# Antibody Fv variants against head decoration protein

Target, head decoration protein: MGYAPDFSKQAEYFPVDLIGGDFPLKTESITLEAKQNLKRGAVLGKKTESGKYVLSAKLAGDDKPIADGSEKPTRILAEDIDATNGDTVTVAYKTGSFYFGGISFGKGHSIESLKVDFDTQPRSIFIEG

Starting Fv, with heavy (HC) and light (LC) chains each numbered sequentially: VH: QVQLQESGPGLVKPSETLSLTCTVSGFSLSSALVHWVRQAPGKGLEWLGVIKPGEYENYNTPFTSRLTISVDTSKNQFSLKLSSVTAADTAVYYCARGVKMALAHWGQGTLVTVSS VL: EIVLTQSPDFQSVTPKEKVTITCRASQSVLRILHWYQQKPDQSPKLLIKHATTLESGIPSRFSGSGSGTDFTLTINSLEAEDAATYYCQQQLSEVPTFGQGTKLEIK

Computed backbone of the complex, before any changes:
């Protein structure tokens, strides 16, 4: 039977597991761009010009396409991070299998589009479920 | 009813090769990830290596020259061979199934004594 | 190699009391840290996976916390059957490692 999602219950007893399979995990240090406060499991894209990472989205808030490179998902955020006040160095998964219920992403992505996007990368990220 | 069971000789002479099998049931071998872990008497757990059939294998650094882990899918068996053993290789040897990067299911273990 | 250091090595405990065991990693293992219980003459048993997730069938008096380098296993209201050796284990790196173990005995 399903569970009733609850912030306190998710944090204490039955958190959504991010790791969804047994593919080996590799990590790397990345710079998360300022003005973001993201949870572990956020899907990240890299801005081509700056090399900094943001929550990956295909569409901006006004529904215009994002085309700065960050629309291409490439990493999974490995820990909660608060970059509200400045660019912040953190850790992201470069490879692994991740449960679909443990990831988050920006506007315009779906679980199915992310599966396709990640399958085009060597030493890939796999979305489970 | 996932099951893993180690088997092999309990006594091995120094300089010889230790050979063990792990017979498994209750999970698909094509997605299986089987680790070997040992525990010297009165000591802690030491990871030896892992195999995912047809994909990859990896060994703990001190064992890379002596240790081979393999699989025979027709017999539902994983095997461990450790060459050139010494008394320091005396331990209980476990096979364990990895699930979501944790060692979820363990065999009962088998003691191997290296003695002249 | 990622070294896991547990504390304490040994603790004599009274039933119904709260017990806390710590595990410190030499570098971040994120949340890829697991806890195992090993009773005498038995194989290890997975208790907690990924720092905080209780394995199916494990009593709710067991809980885990932490991320990065500092982790804690808590037994709330200890029972006599909890006398065992407890190991933490990381599986973030390509070579998983175990802590040295914490033995709990009943007074």
């Amino acid at each position: 039977m399903g569970y009733a999602p609850d912030f306190s219950k998710q944090a204490e007893y039955f958190p959504v597991d991010l790791i969804g399979g047994d593919f080996p995990l590799k990590t790397e240090s990345i710079t998360l761009e300022a003005k973001q406060n993201l949870k572990r499991g956020a899907v990240l894209g890299k801005k081509t010009e700056s090399g900094k990472y943001v929550l990956s989205a295909k569409l901006a808030g006004d529904d215009k396409p994002i085309a700065d490179g960050s629309e291409k998902p490439t990493r999974i955020l490995a820990e909660d991070i608060d970059a509200t006040n400045g660019d912040t160095v953190t850790v992201a998964y470069k490879t692994g299998s991740f449960y679909f219920g443990g990831i988050s992403f920006g506007k315009g992505h779906s679980i199915e589009s992310l599966k396709v996007d990640f399958d085009t990368q060597p030493r890939s990220i796999f979305i489970e479920g | 009813q996932v099951q893993l069971q180690e088997s092999g000789p309990g006594l091995v002479k120094p300089s010889e090769t230790l050979s063990l099998t792990c017979t498994v049931s209750g999970f698909s071998l094509s997605s299986a990830l089987v680790h070997w872990v040992r525990q010297a008497p009165g000591k802690g757990l030491e990871w030896l290596g892992v195999i995912k059939p047809g994909e990859y294998e990896n060994y703990n650094t001190p064992f890379t020259s002596r240790l081979t882990i393999s699989v025979d899918t027709s017999k539902n068996q994983f095997s461990l061979k450790l060459s050139s053993v010494t008394a320091a290789d005396t331990a209980v040897y476990y096979c364990a199934r990895g699930v979501k990067m944790a060692l979820a299911h363990w065999g009962q273990g088998t003691l191997v004594t290296v003695s002249s | 190699e990622i070294v896991l250091t547990q504390s304490p090595d040994f603790q004599s405990v009274t039933p119904k009391e709260k017990v806390t065991i710590t595990c410190r990693a030499s570098q971040s293992v994120l949340r890829i840290l697991h806890w195992y219980q090993q009773k005498p003459d038995q194989s290890p048993k997975l208790l907690i996976k990924h720092a905080t997730t209780l394995e199916s069938g494990i009593p709710s008096r067991f809980s885990g916390s932490g991320s990065g380098t500092d982790f804690t296993l808590t037994i709330n209201s200890l029972e006599a059957e909890d006398a065992a050796t407890y190991y933490c284990q990381q599986q973030l790196s390509e070579v998983p490692t175990f802590g040295q173990g914490t033995k709990l005995e009943i007074k």

All structures and changes in binding were computed, not measured.

## CDR-H3 and the light-chain loops

The first mutant combined HC G98S with LC R31E. HC G98 had only grazed target D22, while LC R31 lay against the like-charged target R40. Relative to the starting sequence, the pair was predicted to bind better, and it became the parent sequence. LC E31 formed a salt bridge with target R40, and HC K52 and V99 gained hydrogen bonds to target D22, though HC S98 made little contact. Turning repulsion into attraction probably helped, but neither swap was tested alone.

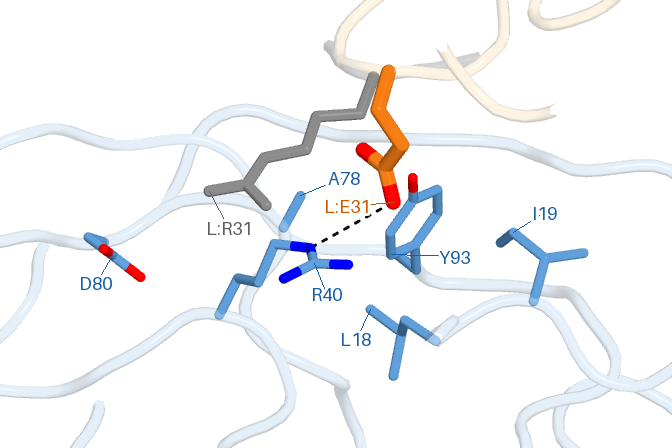
LC R31E near target I19, R40 and Y93, with the old side chain gray, the new one orange and target residues blue. Only one of the repeated predictions is pictured each time, with dashes for its possible hydrogen bonds; the text counts only contacts that most of the models share.

HC K100R/M101N replaced two residues whose backbones hydrogen-bonded to target D22. The lysine also touched target G20, and the methionine covered target I19 and D22 through L25. The swaps appeared to impair predicted binding severely. The Fv took a different pose, with HC R100 pairing with target D119 and E128 and HC N101 bonding to target S124. Losing a hydrophobic anchor may have undermined the original site.

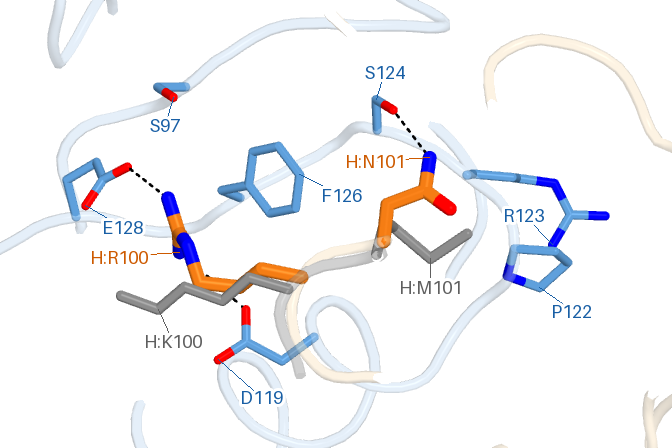
HC K100R/M101N near target D119, S124, F126 and E128, with the old binder laid onto the new pose.

LC L30I/L92T changed one leucine resting on target A78 and Y93 and another resting on target L25. In predicted binding, this mutant was greatly impaired. It could not be placed reliably, so contacts offered no explanation, although both new side chains branch near the backbone and may have fitted poorly.

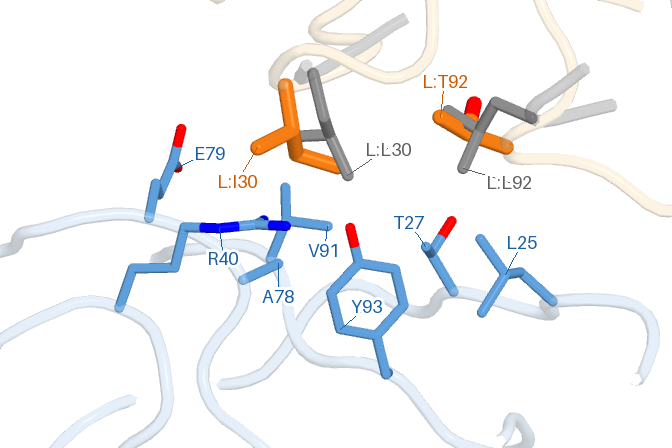
LC L30I/L92T near target L25, A78 and Y93.

## Around target D22, F23 and P24

HC L33W put a broad aromatic ring in CDR-H1, where leucine had touched only target D22. The thing to know about this swap is that it strengthened the modelled interaction, and it joined the parent sequence. The tryptophan spread across target D22, F23 and P24, and HC S98 now hydrogen-bonded to that aspartate. These gains apparently outweighed losing the bonds from HC K52 and V99.

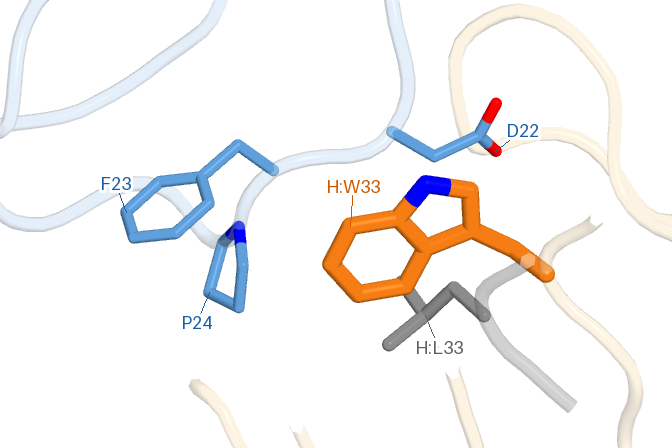
HC L33W beside target D22, F23 and P24.

HC W33R with LC L30I exchanged that ring and the leucine lying on target A78 and Y93. The prediction marked this mutant as a much worse binder. No dependable complex emerged. Lost aromatic packing was a plausible cause, but the LC swap could also have contributed.

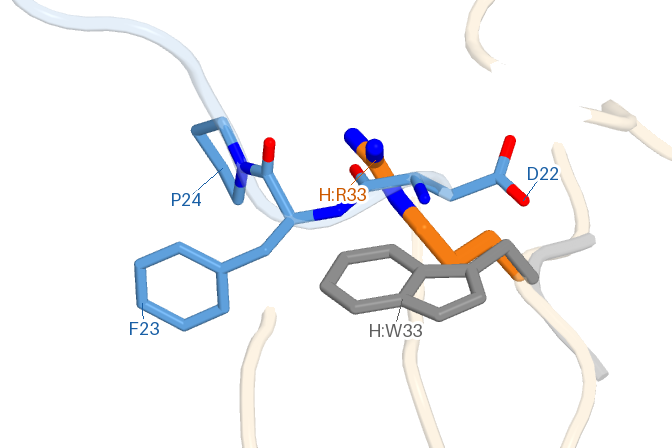
HC W33R near target D22, F23 and P24, with the mutant laid onto the earlier design's pose.

## The target's D17–D22 loop and its neighbors

HC K100H was paired with LC L30M. In the parent sequence, the lysine touched target G20 and formed a salt bridge with target D17, while the leucine met target A78 and Y93. Put simply, the pair was predicted to make the Fv stick far less tightly. HC H100 lost the salt bridge but kept its backbone bond to target D22. LC M30 added target V91, LC H50 bonded to target D17, and LC E94 paired with target K26. These contacts did not explain so large a drop.

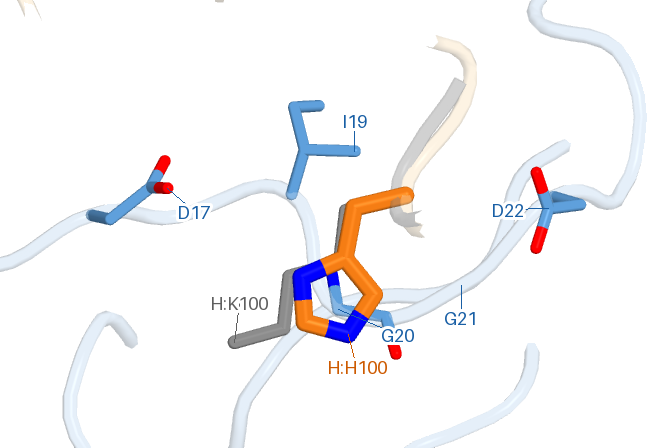
HC K100H near target D17, G20 and D22.

HC S98Y replaced the serine that hydrogen-bonded to target D22. Relative to the parent sequence, it was expected to bind far worse. The tyrosine pressed against the aspartate without bonding to it, and HC K100 lost contact with target G20. The position probably had too little room for a ring.

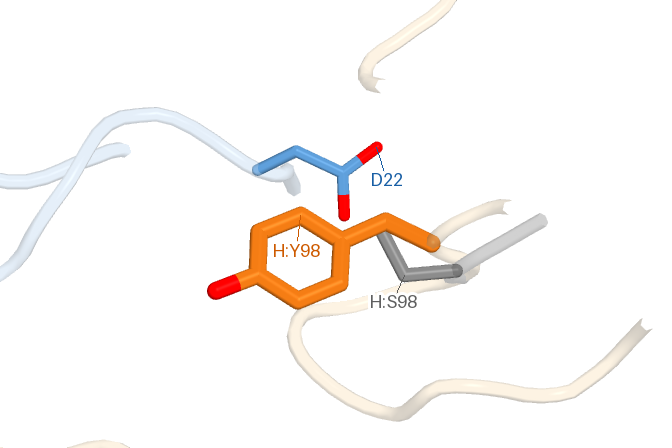
HC S98Y beside target D22.

HC Y56L with LC I32L altered a tyrosine lying against target P24 and an isoleucine touching target I19 and L25. In the prediction, the swaps appeared to impair binding badly. The pose was too uncertain to interpret. Aromatic rings often stack well on proline, so losing the tyrosine may have mattered, as may the changed shape at LC 32.

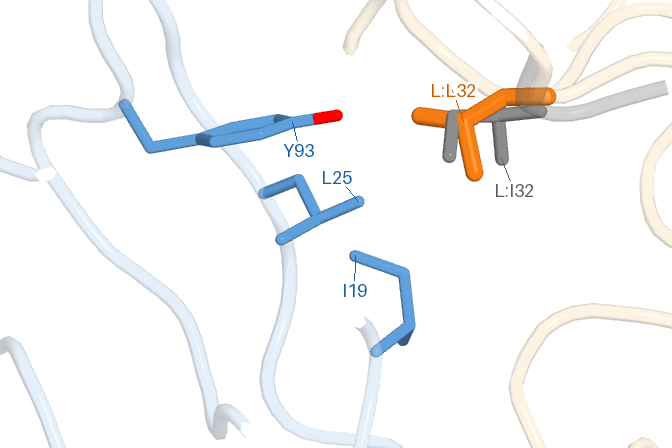
LC I32L near target I19, L25 and Y93.

HC W33I/E55M removed the ring covering target D22, F23 and P24, along with a glutamate that just brushed target F23. Binding-wise, the mutant was predicted to be heavily impaired. It had no trustworthy placement, but isoleucine was presumably too small to cover the same surface as tryptophan.

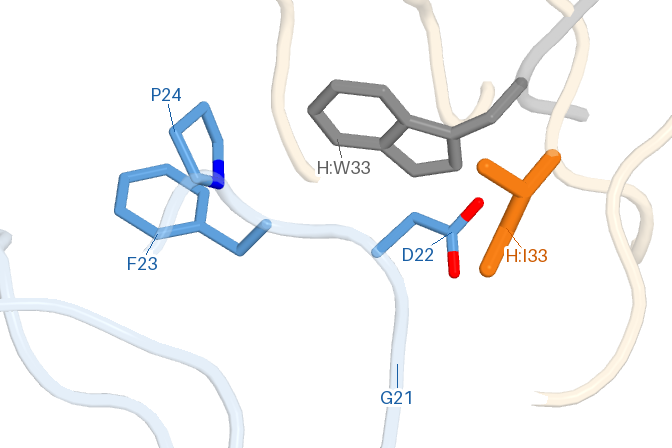
HC W33I near target G21, D22, F23 and P24.

## CDR-H3 against target I19–L25

HC V99N changed a valine at the fringe of target D22. The main point is that this swap left the computed interaction about the same, and the parent sequence kept valine. Asparagine made equally little contact, suggesting that neither side chain contributed much.

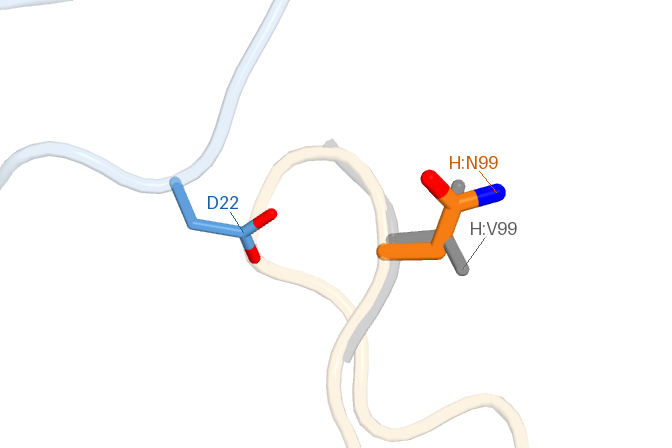
HC V99N beside target D22.

HC M101L came with LC Q91S. The methionine had sat against target I19, D22 and L25, while the glutamine hardly reached target L25. The prediction marked the mutant as a better binder, and both swaps entered the parent sequence. HC L101 kept the same contacts, including the backbone bond to target D22, and LC S91 stayed peripheral. LC E94 gained a salt bridge with target K26, while HC K100 lost its bridge to target D17, which thus seemed dispensable. Leucine may have filled the hydrophobic patch with less flexibility than methionine, but the two swaps were never separated.

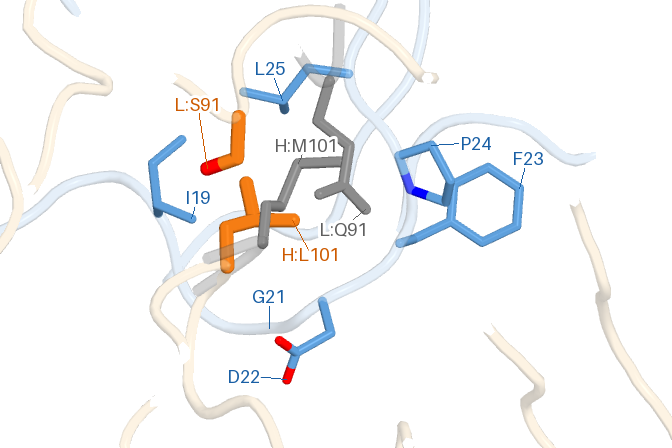
HC M101L and LC Q91S near target I19, D22 and L25.

HC K100N with LC E31W replaced the lysine, now against target I19 and G20, and the glutamate paired with target R40. Put simply, the modelled Fv stuck less tightly. HC N100 kept the lysine's contacts and added a bond to the backbone of target G21. LC W31 lay across target R40, A78 and E79. The added contacts perhaps failed to repay the lost salt bridge, though either swap could have been responsible.

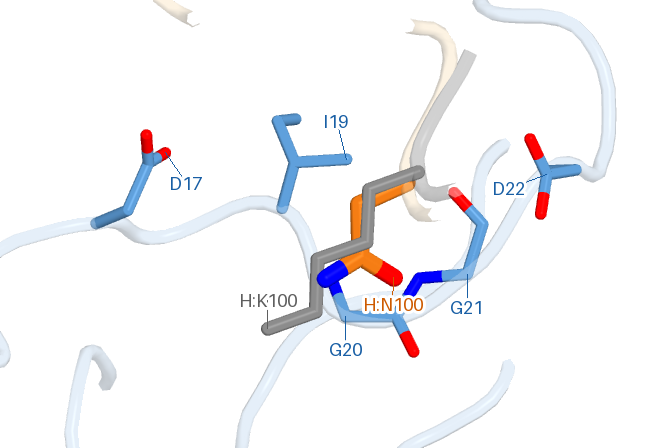
HC K100N near target I19, G20, G21 and D22.

HC S98K put a positive charge in place of the serine bonded to target D22. Relative to the parent sequence, it was predicted to bind worse. The lysine leaned on the aspartate and bonded to its backbone, but formed no salt bridge. Like tyrosine, it was probably too large for this spot.

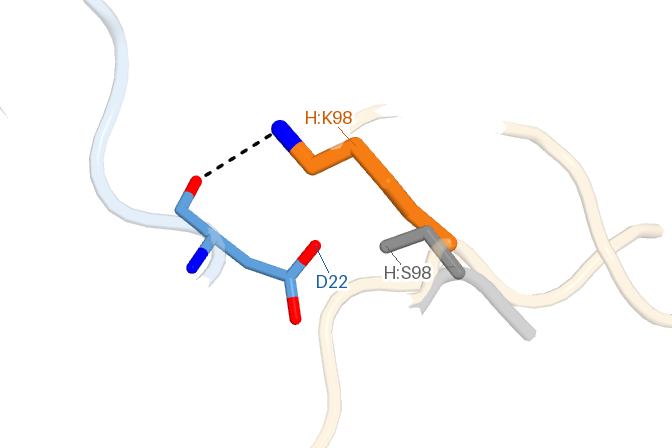
HC S98K beside target D22.

HC W33S/V99I changed the tryptophan over target D22, F23 and P24 and the valine skirting target D22. The pair appeared to impair computed binding. HC S33 reached only the aspartate, and HC I99 remained marginal. Lost ring packing was the likelier cause, apparently not offset by new contacts from HC Y56 to target D22 and F23.

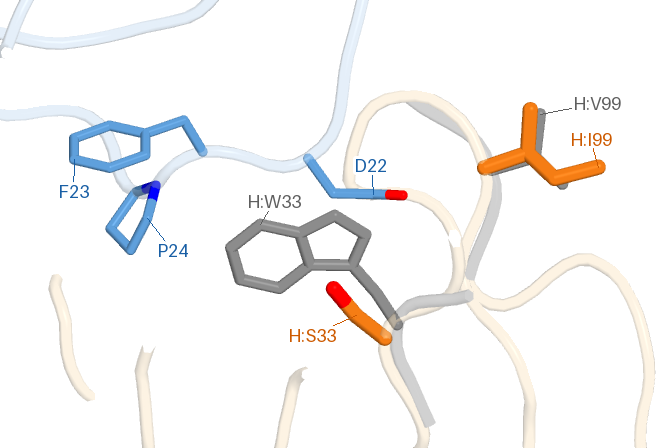
HC W33S/V99I near target D22, F23 and P24.

## The whole interface

The best design carried HC L33W/G98S/M101L and LC R31E/Q91S. It was predicted to bind far better than the start, with a confidently modelled interface.

Final sequence: VH: QVQLQESGPGLVKPSETLSLTCTVSGFSLSSAWVHWVRQAPGKGLEWLGVIKPGEYENYNTPFTSRLTISVDTSKNQFSLKLSSVTAADTAVYYCARSVKLALAHWGQGTLVTVSS VL: EIVLTQSPDFQSVTPKEKVTITCRASQSVLEILHWYQQKPDQSPKLLIKHATTLESGIPSRFSGSGSGTDFTLTINSLEAEDAATYYCQQSLSEVPTFGQGTKLEIK

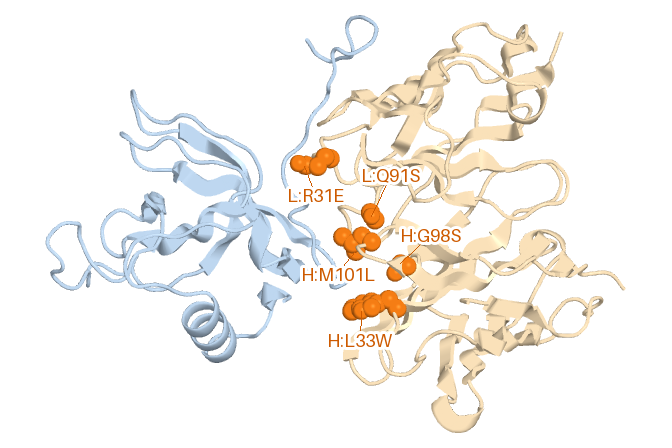
The final complex, with the target pale blue, the binder pale orange and side chains that differ from the start as orange spheres.

The predictions favored a binder built around target D22, with tryptophan at HC 33 extending over target F23 and P24, a small hydrogen-bonding serine at HC 98, and backbone bonds from HC 100 and 101. They also favored designs with aliphatic side chains on the target's I19/L25 patch (HC L101, LC I32 and LC L92) and glutamates at LC 31 and 94 facing target R40 and K26. HC 99 tolerated asparagine.

The clearest thing to avoid was bulk at HC 98. Every mutant that replaced HC W33, HC Y56, HC K100 or LC L30 also fared worse in the predictions, so these residues looked worth keeping, although each of those mutants carried a second swap.